# A nanobody against a clostridial DUF4351 protein

The starting design was a nanobody that had no well-defined seat on its target, a DUF4351 domain-containing protein from Clostridia. Every structure and binding outcome here came from computation, and nothing was measured.

The target sequence, possibly one domain of the protein: MFAIGYKEGKQQGQELVAKTILALKEKMFNGDVPKIMDMMNIPQADRTFYLEEINKLEEKQDKQHKRRQ

The starting nanobody: QVQLVESGGGLVQAGGSLRLSCAASGRGFSLLSVGWFRQAPGKEREFVAAINWNGGSTYYADSVKGRFTISRDNAKNTVYLQMNSLKPEDTAVYYCAARYGSSLRRFIERPDYWGQGTQVTVSS

A model of the two together, with the target as the first chain:
Amino acid sequence: MFAIGYKEGKQQGQELVAKTILALKEKMFNGDVPKIMDMMNIPQADRTFYLEEINKLEEKQDKQHKRRQ
Amino acid sequence: QVQLVESGGGLVQAGGSLRLSCAASGRGFSLLSVGWFRQAPGKEREFVAAINWNGGSTYYADSVKGRFTISRDNAKNTVYLQMNSLKPEDTAVYYCAARYGSSLRRFIERPDYWGQGTQVTVSS
């Protein structure tokens, strides 16, 4: 019963974290992702996952930007 | 913070080969996409080759496909550019560049870190 809600909540939380890392990468710290992840207390085991998620977000943003032009 | 140092440039006859090295210092080499740009006198800096952070993808400018090979050695924090069948048109200062993340498109558009460059001169 709770497994579906837990999975959806976890995915939403992961998306928020990825969006936050991406925003900081674009605007601060000269894009120093290890420093950003340290400051956000991202566990080492999760860092590859979040790198892939920010790549997906950047790709989505590129497609949306291209459509508006 | 990432620092990049290129080496291996020099003078070579047309048809010859050179291998450039880009040594990276700082954290997270295994999280960097890394590549090479070049700039000939009086021309705009142009993309040459890139390899993504996990080594799963490479991409080459059309002018160097089949002649140049990019590779990485994460144990040595180093990226290599093997340049074969060199032409006088390959003469340029070659710059190593890097960006965190896997997107080669974003790397090509906006690298975050740059080396000082190494001169490659191909004589006819």
């Amino acid at each position: 019963m709770f497994a579906i809600g837990y999975k959806e909540g976890k995915q939403q939380g992961q998306e928020l974290v990825a969006k936050t890392i991406l925003a900081l990468k674009e605007k601060m710290f000269n894009g120093d992702v290890p420093k950003i992840m340290d400051m956000m207390n991202i566990p080492q085991a999760d860092r590859t996952f979040y790198l892939e998620e920010i790549n997906k977000l950047e790709e989505k943003q590129d497609k949306q930007h291209k459509r508006r032009q | 913070q990432v620092q990049l140092v290129e080496s291996g440039g020099g003078l070579v006859q047309a048809g010859g080969s050179l291998r450039l090295s880009c040594a990276a210092s700082g954290r997270g080499f295994s999280l960097l996409s890394v590549g090479w740009f070049r700039q000939a006198p009086g021309k705009e800096r142009e993309f040459v080759a890139a390899i993504n952070w996990n080594g799963g993808s490479t991409y080459y400018a059309d002018s160097v496909k089949g002649r140049f090979t990019i590779s990485r050695d994460n144990a040595k924090n180093t990226v290599y550019l093997q340049m074969n069948s060199l032409k006088p048109e390959d003469t340029a200062v070659y710059y190593c560049a890097a960006r965190y993340g896997s997107s080669l498109r974003r790397f090509i558009e906006r690298p975050d870190y740059w080396g000082q460059g190494t001169q490659v001169t191909v004589s006819s």

Residues are numbered sequentially along each chain, without an antibody numbering scheme. Each trial made substitutions in the working design, the best nanobody so far, and was compared with it.

## Across the CDR loops

Trial 1 combined L31F in CDR1 with G101V/D112S in CDR3. With the starting pose unsettled, none of the old residues had a contact we could trust. These substitutions boosted predicted affinity, and the variant became the working design. F31 rested against the target's P34, R47 and L51, while V101 grazed its K25 and E58, and S112 its N30. An aromatic ring plausibly suited that largely nonpolar patch, but this trial could not divide the credit.

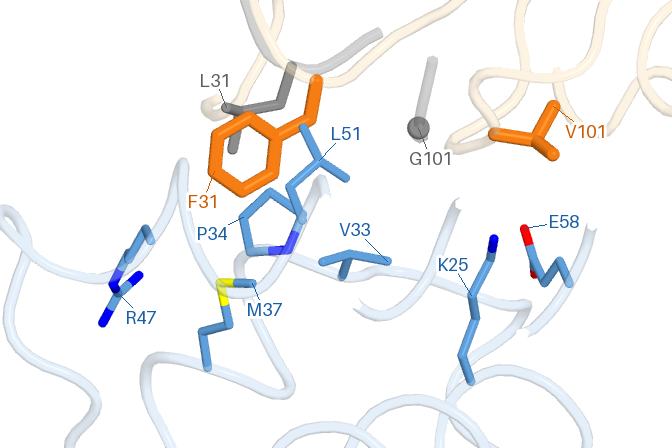
L31F/G101V near the target's K25, P34, R47, L51 and E58, with old side chains gray, new ones orange and target residues blue. These views use one predicted model apiece and draw its polar contacts as dashes; only those that persist from model to model count as bonds in the text.

Trial 2 was W53H/S102Y/Y113H. W53, in CDR2, had lain against the target's L51 and E52. In CDR3, S102 had hydrogen-bonded to the target's N55, and Y113 had brushed its N30 and D32. Our model estimated that the combination diminished binding, and it no longer placed the nanobody reliably. Tyrosine may have crowded the serine's site, though any of the substitutions could have been responsible.

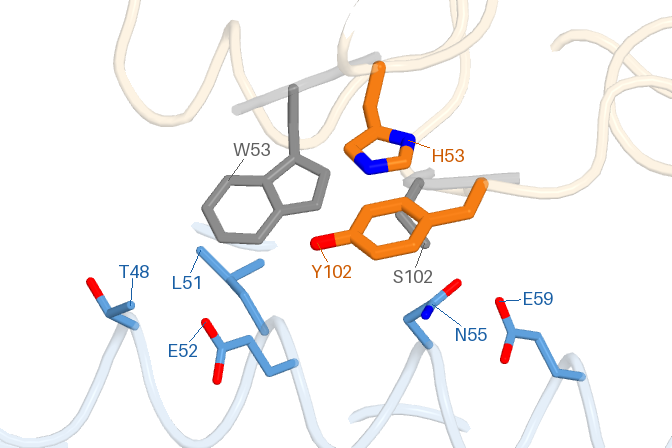
S102Y and W53H with the target's L51, E52 and N55.

## Around the target's P34 and its neighboring loop

Trial 3 tested Y100R alone. This CDR3 tyrosine had made a backbone hydrogen bond to the target's K25 and nestled against its D32, V33 and P34. Here the prediction was for much weaker binding, with no dependable pose. Arginine has the same backbone, so the likely loss was the fit of the ring against valine and proline.

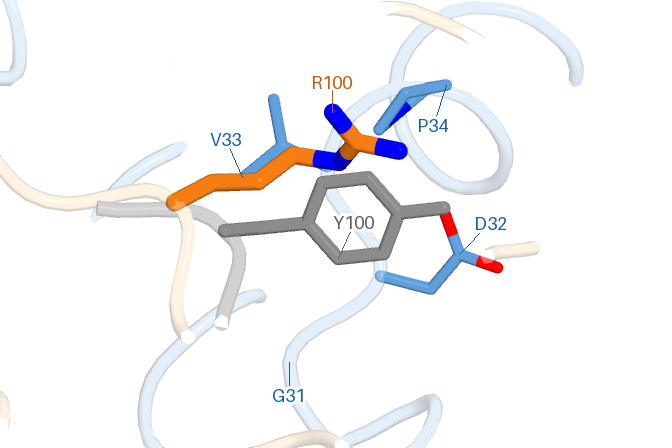
Y100R beside the target's G31, D32, V33 and P34.

Trial 4, F31L/Y100N/S102T, changed that tyrosine along with the phenylalanine on the target's P34, R47 and L51 and the serine on its N55. The computed call was far worse, and the pose became uncertain. Both aromatic rings had gone at once, so we could not yet say which mattered more.

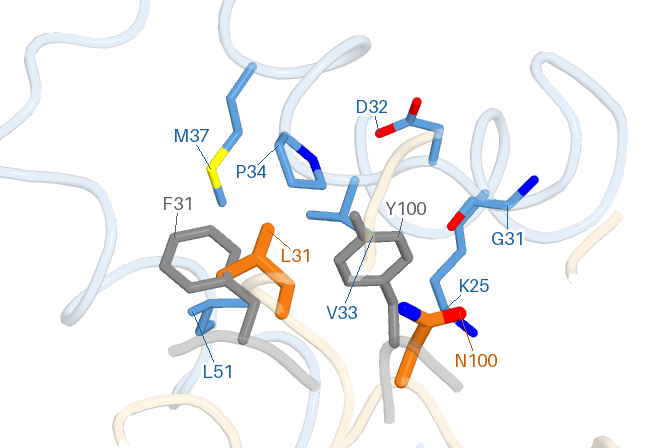
Y100N and F31L near the target's K25, V33, P34 and L51.

Trial 5 was Y100W/S102H/S112E, replacing residues that had met the target's K25 and D32 to P34, its N55 and, lightly, its N30, respectively. With these, the binder was predicted to grip less well, again without a settled position. Keeping an aromatic at 100 was not enough in this company. Tryptophan may have been too large, or the other substitutions may have done the harm.

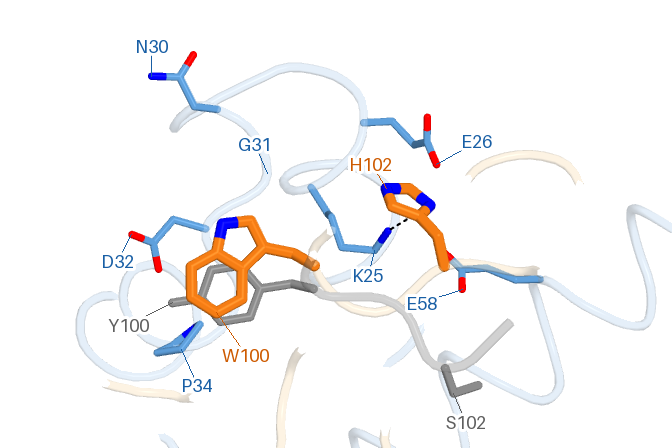
Y100W and S102H with the target's K25, E26, D32, P34 and E58.

Trial 6 took F31L by itself, removing the ring that touched the target's P34, R47 and L51. The substitution compromised predicted affinity, although the pose survived. L31 reached the target's R47, T48 and L51 but missed P34. Elsewhere, the binder's W53 gained a hydrogen bond to the target's E52, and S102 a contact with its L51. Those gains apparently did not make up for the broader face of phenylalanine.

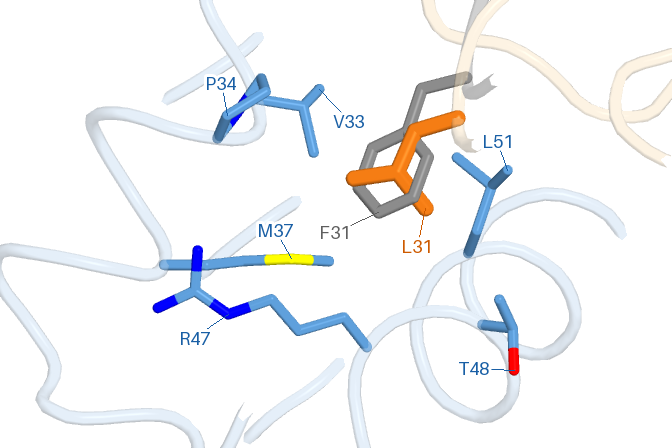
F31L among the target's P34, R47, T48 and L51.

Trial 7 isolated Y100N, at the tyrosine lying against the target's D32, V33 and P34. Our model estimated a large drop in binding and could not settle on a pose. This substitution alone was therefore enough for an outcome like that of trial 4. A short polar amide probably could not cover the surface that the ring had covered.

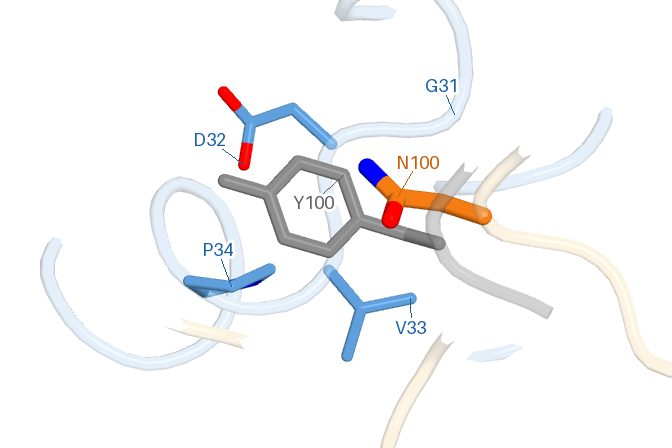
Y100N next to the target's G31, D32, V33 and P34.

Trial 8 was Y113T, at a CDR3 residue that had only skimmed the target's N30 and D32. The variant was expected to bind worse, and its placement became unreliable. Such faint contacts did not explain the result, though the tyrosine may have helped support its own loop.

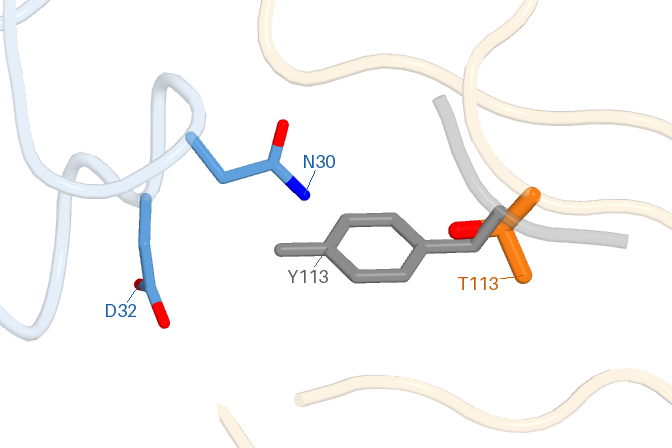
Y113T with the target's N30 and D32.

Trial 9 introduced G28E in CDR1, where glycine had just reached the target's P34. The computed call was far better, and G28E joined the working design. E28 lay against the target's P34 and L51, and the binder's W53 gained contact with the target's N55. The glutamate showed no salt bridge, so its methylene groups may have supplied useful surface, or replacing glycine may have steadied the loop.

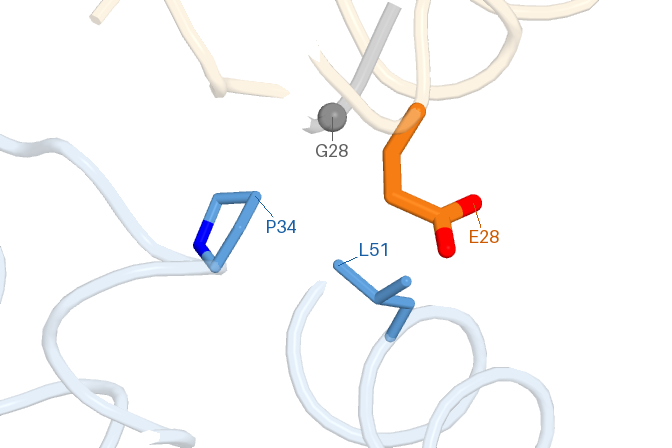
G28E beside the target's P34 and L51.

Trial 10 combined R27A/W53M/Y100D. R27, in CDR1, had touched the target's P34 and formed a salt bridge with its D38, while sitting near the like-charged R47. W53 had leaned on the target's N55, and Y100 had kept its contacts with K25 and D32 to P34. With these substitutions, the modelled grip was much weaker and the pose was lost. Aspartate at 100 was a likely culprit, since it removed the ring and put a negative charge near the target's D32, but it was not tested alone.

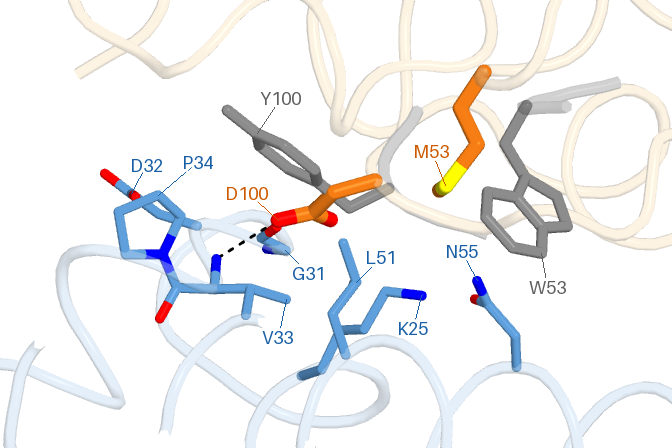
Y100D and W53M near the target's K25, D32, P34, L51 and N55.

## CDR3 and the target's charged helices

Trial 11 was R99F. The arginine had formed a salt bridge with the target's E26, at the price of lying close to its positive K25. The substitution lowered predicted affinity. F99 settled against that lysine, and the binder's F31 and R105 gained contacts with the target's P34 and D62, respectively. However, the binder's R106 lost its packing against that aspartate, and neither position 99 nor R110 still bridged to the target's E26. The lost charge pairing probably outweighed any relief from repulsion.

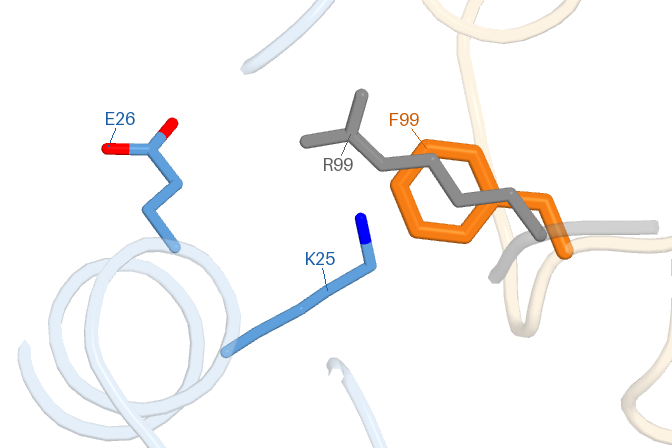
R99F with the target's K25 and E26.

Trial 12, L104G, removed a CDR3 side chain that had no lasting contact with the target. Our model estimated that binding stayed about the same, so the working design kept its leucine. Glycine made no steady contact either, consistent with a position outside the interface. The binder's W53 and R106 lost their packing against the target's N55 and D62, respectively, at little apparent cost.

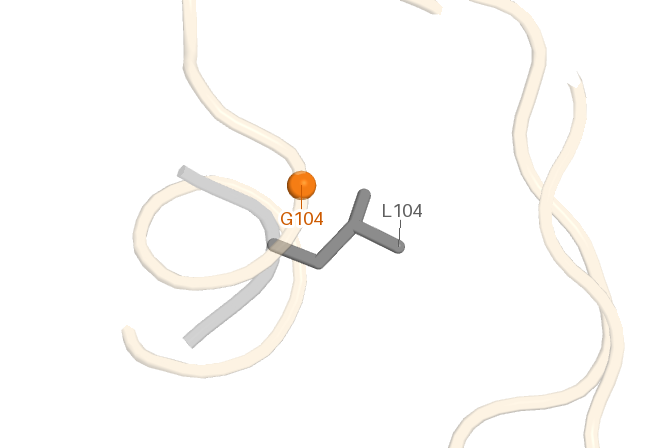
L104G, with no target residue near enough to be drawn.

Trial 13 was Y100K/V101I/R106Y. Besides the tyrosine by the target's P34, it changed V101, which had touched the target's E58, and R106, which had touched E58, hydrogen-bonded to Q61 and formed a salt bridge with D62. This variant was predicted to bind far worse and had no trustworthy pose. That matched the earlier losses of Y100, so it told us little about the other two positions.

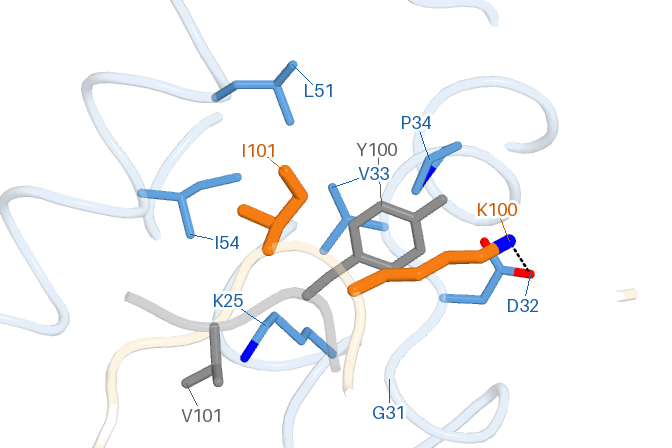
Y100K and V101I near the target's K25, V33, P34, L51 and I54.

Trial 14 made the conservative substitution R105K, where arginine had paired with the target's D62 and lain along its H65. The computed call was no real difference, and arginine stayed. K105 only brushed the target's H65 and lacked the salt bridge, while the binder's R99 no longer sat close to the target's K25. Either the bridge was worth little, or reduced repulsion offset its loss.

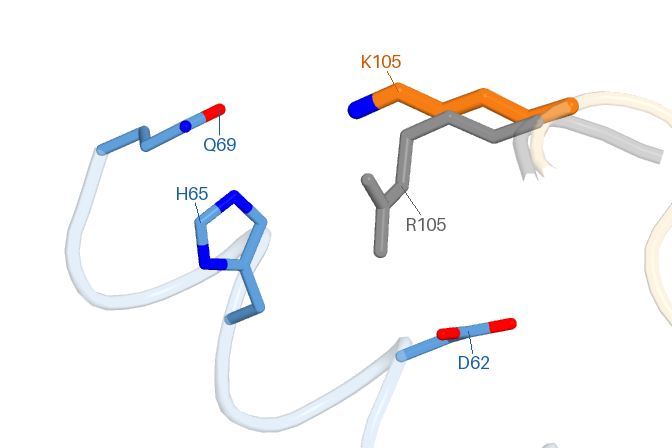
R105K with the target's D62, H65 and Q69.

## Along the target's L51 to D62

Trial 15 combined W53H/V101G/R110N. W53 had rested on the target's N55, V101 had touched its E58, and R110, in CDR3, had formed a salt bridge with its E26. With these, the binder was predicted to grip better, and all three were carried forward. H53 hydrogen-bonded to the target's N55, G101 lightly met its K25, N55 and E58, and N110 made no steady contact. The binder's S102 gained a backbone hydrogen bond to the target's N55, while R106 gained contact with the target's E26 and lost its packing against D62. Smaller residues may have let the loops approach the helix more closely. No single substitution could claim the gain, and W53H had also been part of the weaker variant in trial 2.

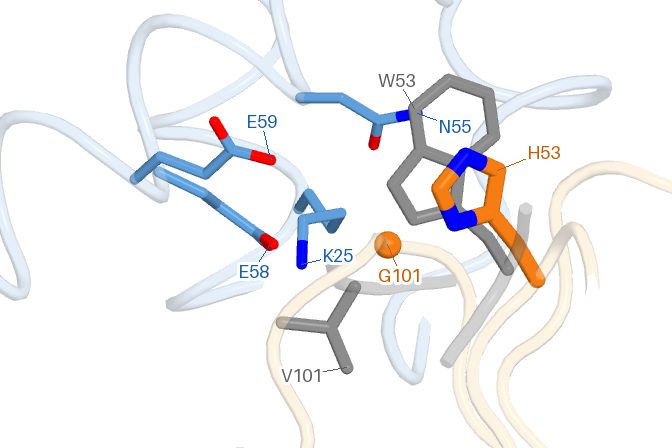
V101G and W53H with the target's K25, N55, E58 and E59.

Trial 16 returned to F31L, now that the phenylalanine sat against the target's L51 and E52. The substitution sharply reduced predicted affinity. L31 kept only the target's L51, and the damage spread: the binder's E28 lost that same leucine, H53 lost its hydrogen bond to the target's N55, and R99 lost its salt bridge to the target's E26. The ring seemed to help position all three loops.

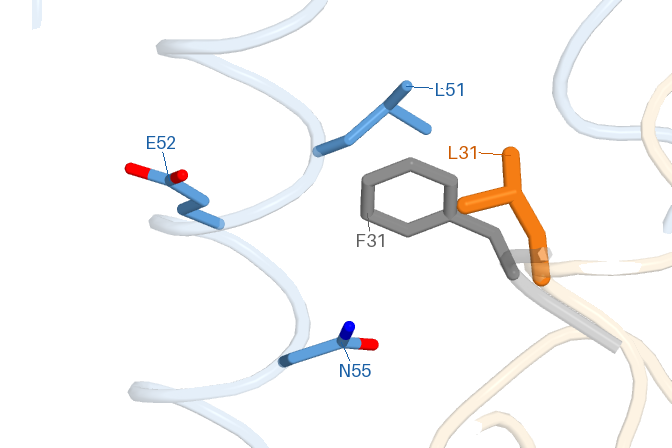
F31L against the target's L51, E52 and N55.

Trial 17 was R106I. The arginine had touched the target's E26 and E58, formed salt bridges with its E26 and D62, and hydrogen-bonded to its Q61. Our model estimated that the substitution boosted binding, and it was kept. I106 retained only the packing against the target's E26 and E58. The binder's F31 gained a backbone hydrogen bond to the target's N55, R99 a hydrogen bond to the backbone of its K25, and Y100 a contact with its L51, while the binder's R27 lost its contacts. A compact side chain against the glutamates' nonpolar stems may have seated the nanobody better than a flexible, charged one.

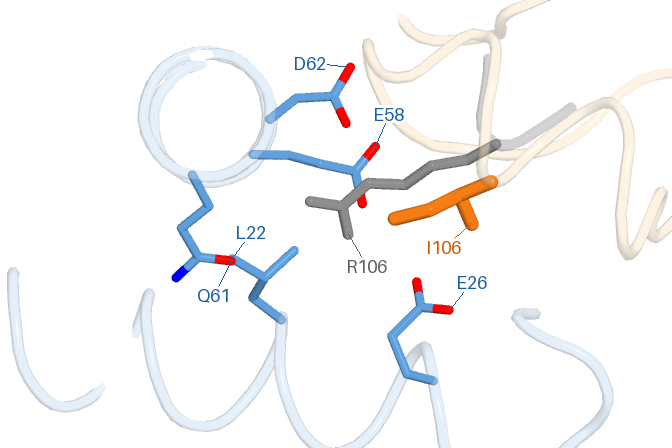
R106I among the target's L22, E26, E58, Q61 and D62.

## The whole interface

The best design was the one from trial 17, carrying G28E/L31F/W53H/R106I/R110N/D112S, with position 101 back at glycine. It was predicted to bind far better than the start, and its modelled interface was well defined.

Its sequence: QVQLVESGGGLVQAGGSLRLSCAASGREFSFLSVGWFRQAPGKEREFVAAINHNGGSTYYADSVKGRFTISRDNAKNTVYLQMNSLKPEDTAVYYCAARYGSSLRIFIENPSYWGQGTQVTVSS

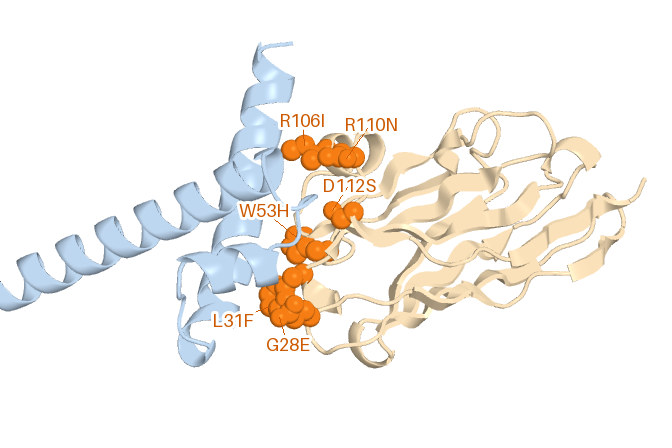
The whole final complex, with the target pale blue, the binder pale orange and the side chains that differ from the start as orange spheres.

The predictions favored two aromatic anchors on the binder: Y100 against the target's V33, P34 and L51, and F31 against its L51 and E52. They also favored R99 paired with the target's E26, and isoleucine over arginine at 106. Glutamate clearly beat glycine at 28, although it was not among the final contacts.

Small residues accompanied these anchors. The binder's G101, S102 and S103 together hydrogen-bonded along the target's helix at N55, E58, E59 and D62, with H53 beside the target's N55, though none was shown individually to be the best choice. The binder's S112 hydrogen-bonded to the target's N30, and Y113 to its D32. Position 104 tolerated glycine, and position 105 tolerated lysine.

The predictions argued against replacing Y100, shrinking F31 to leucine, or trading away R99 or Y113, and enlarging S102 appeared only in weaker combinations. They did not reward every salt bridge. On this highly charged target, they favored well-fitted rings and close backbone hydrogen bonding, supported by selective charge pairing.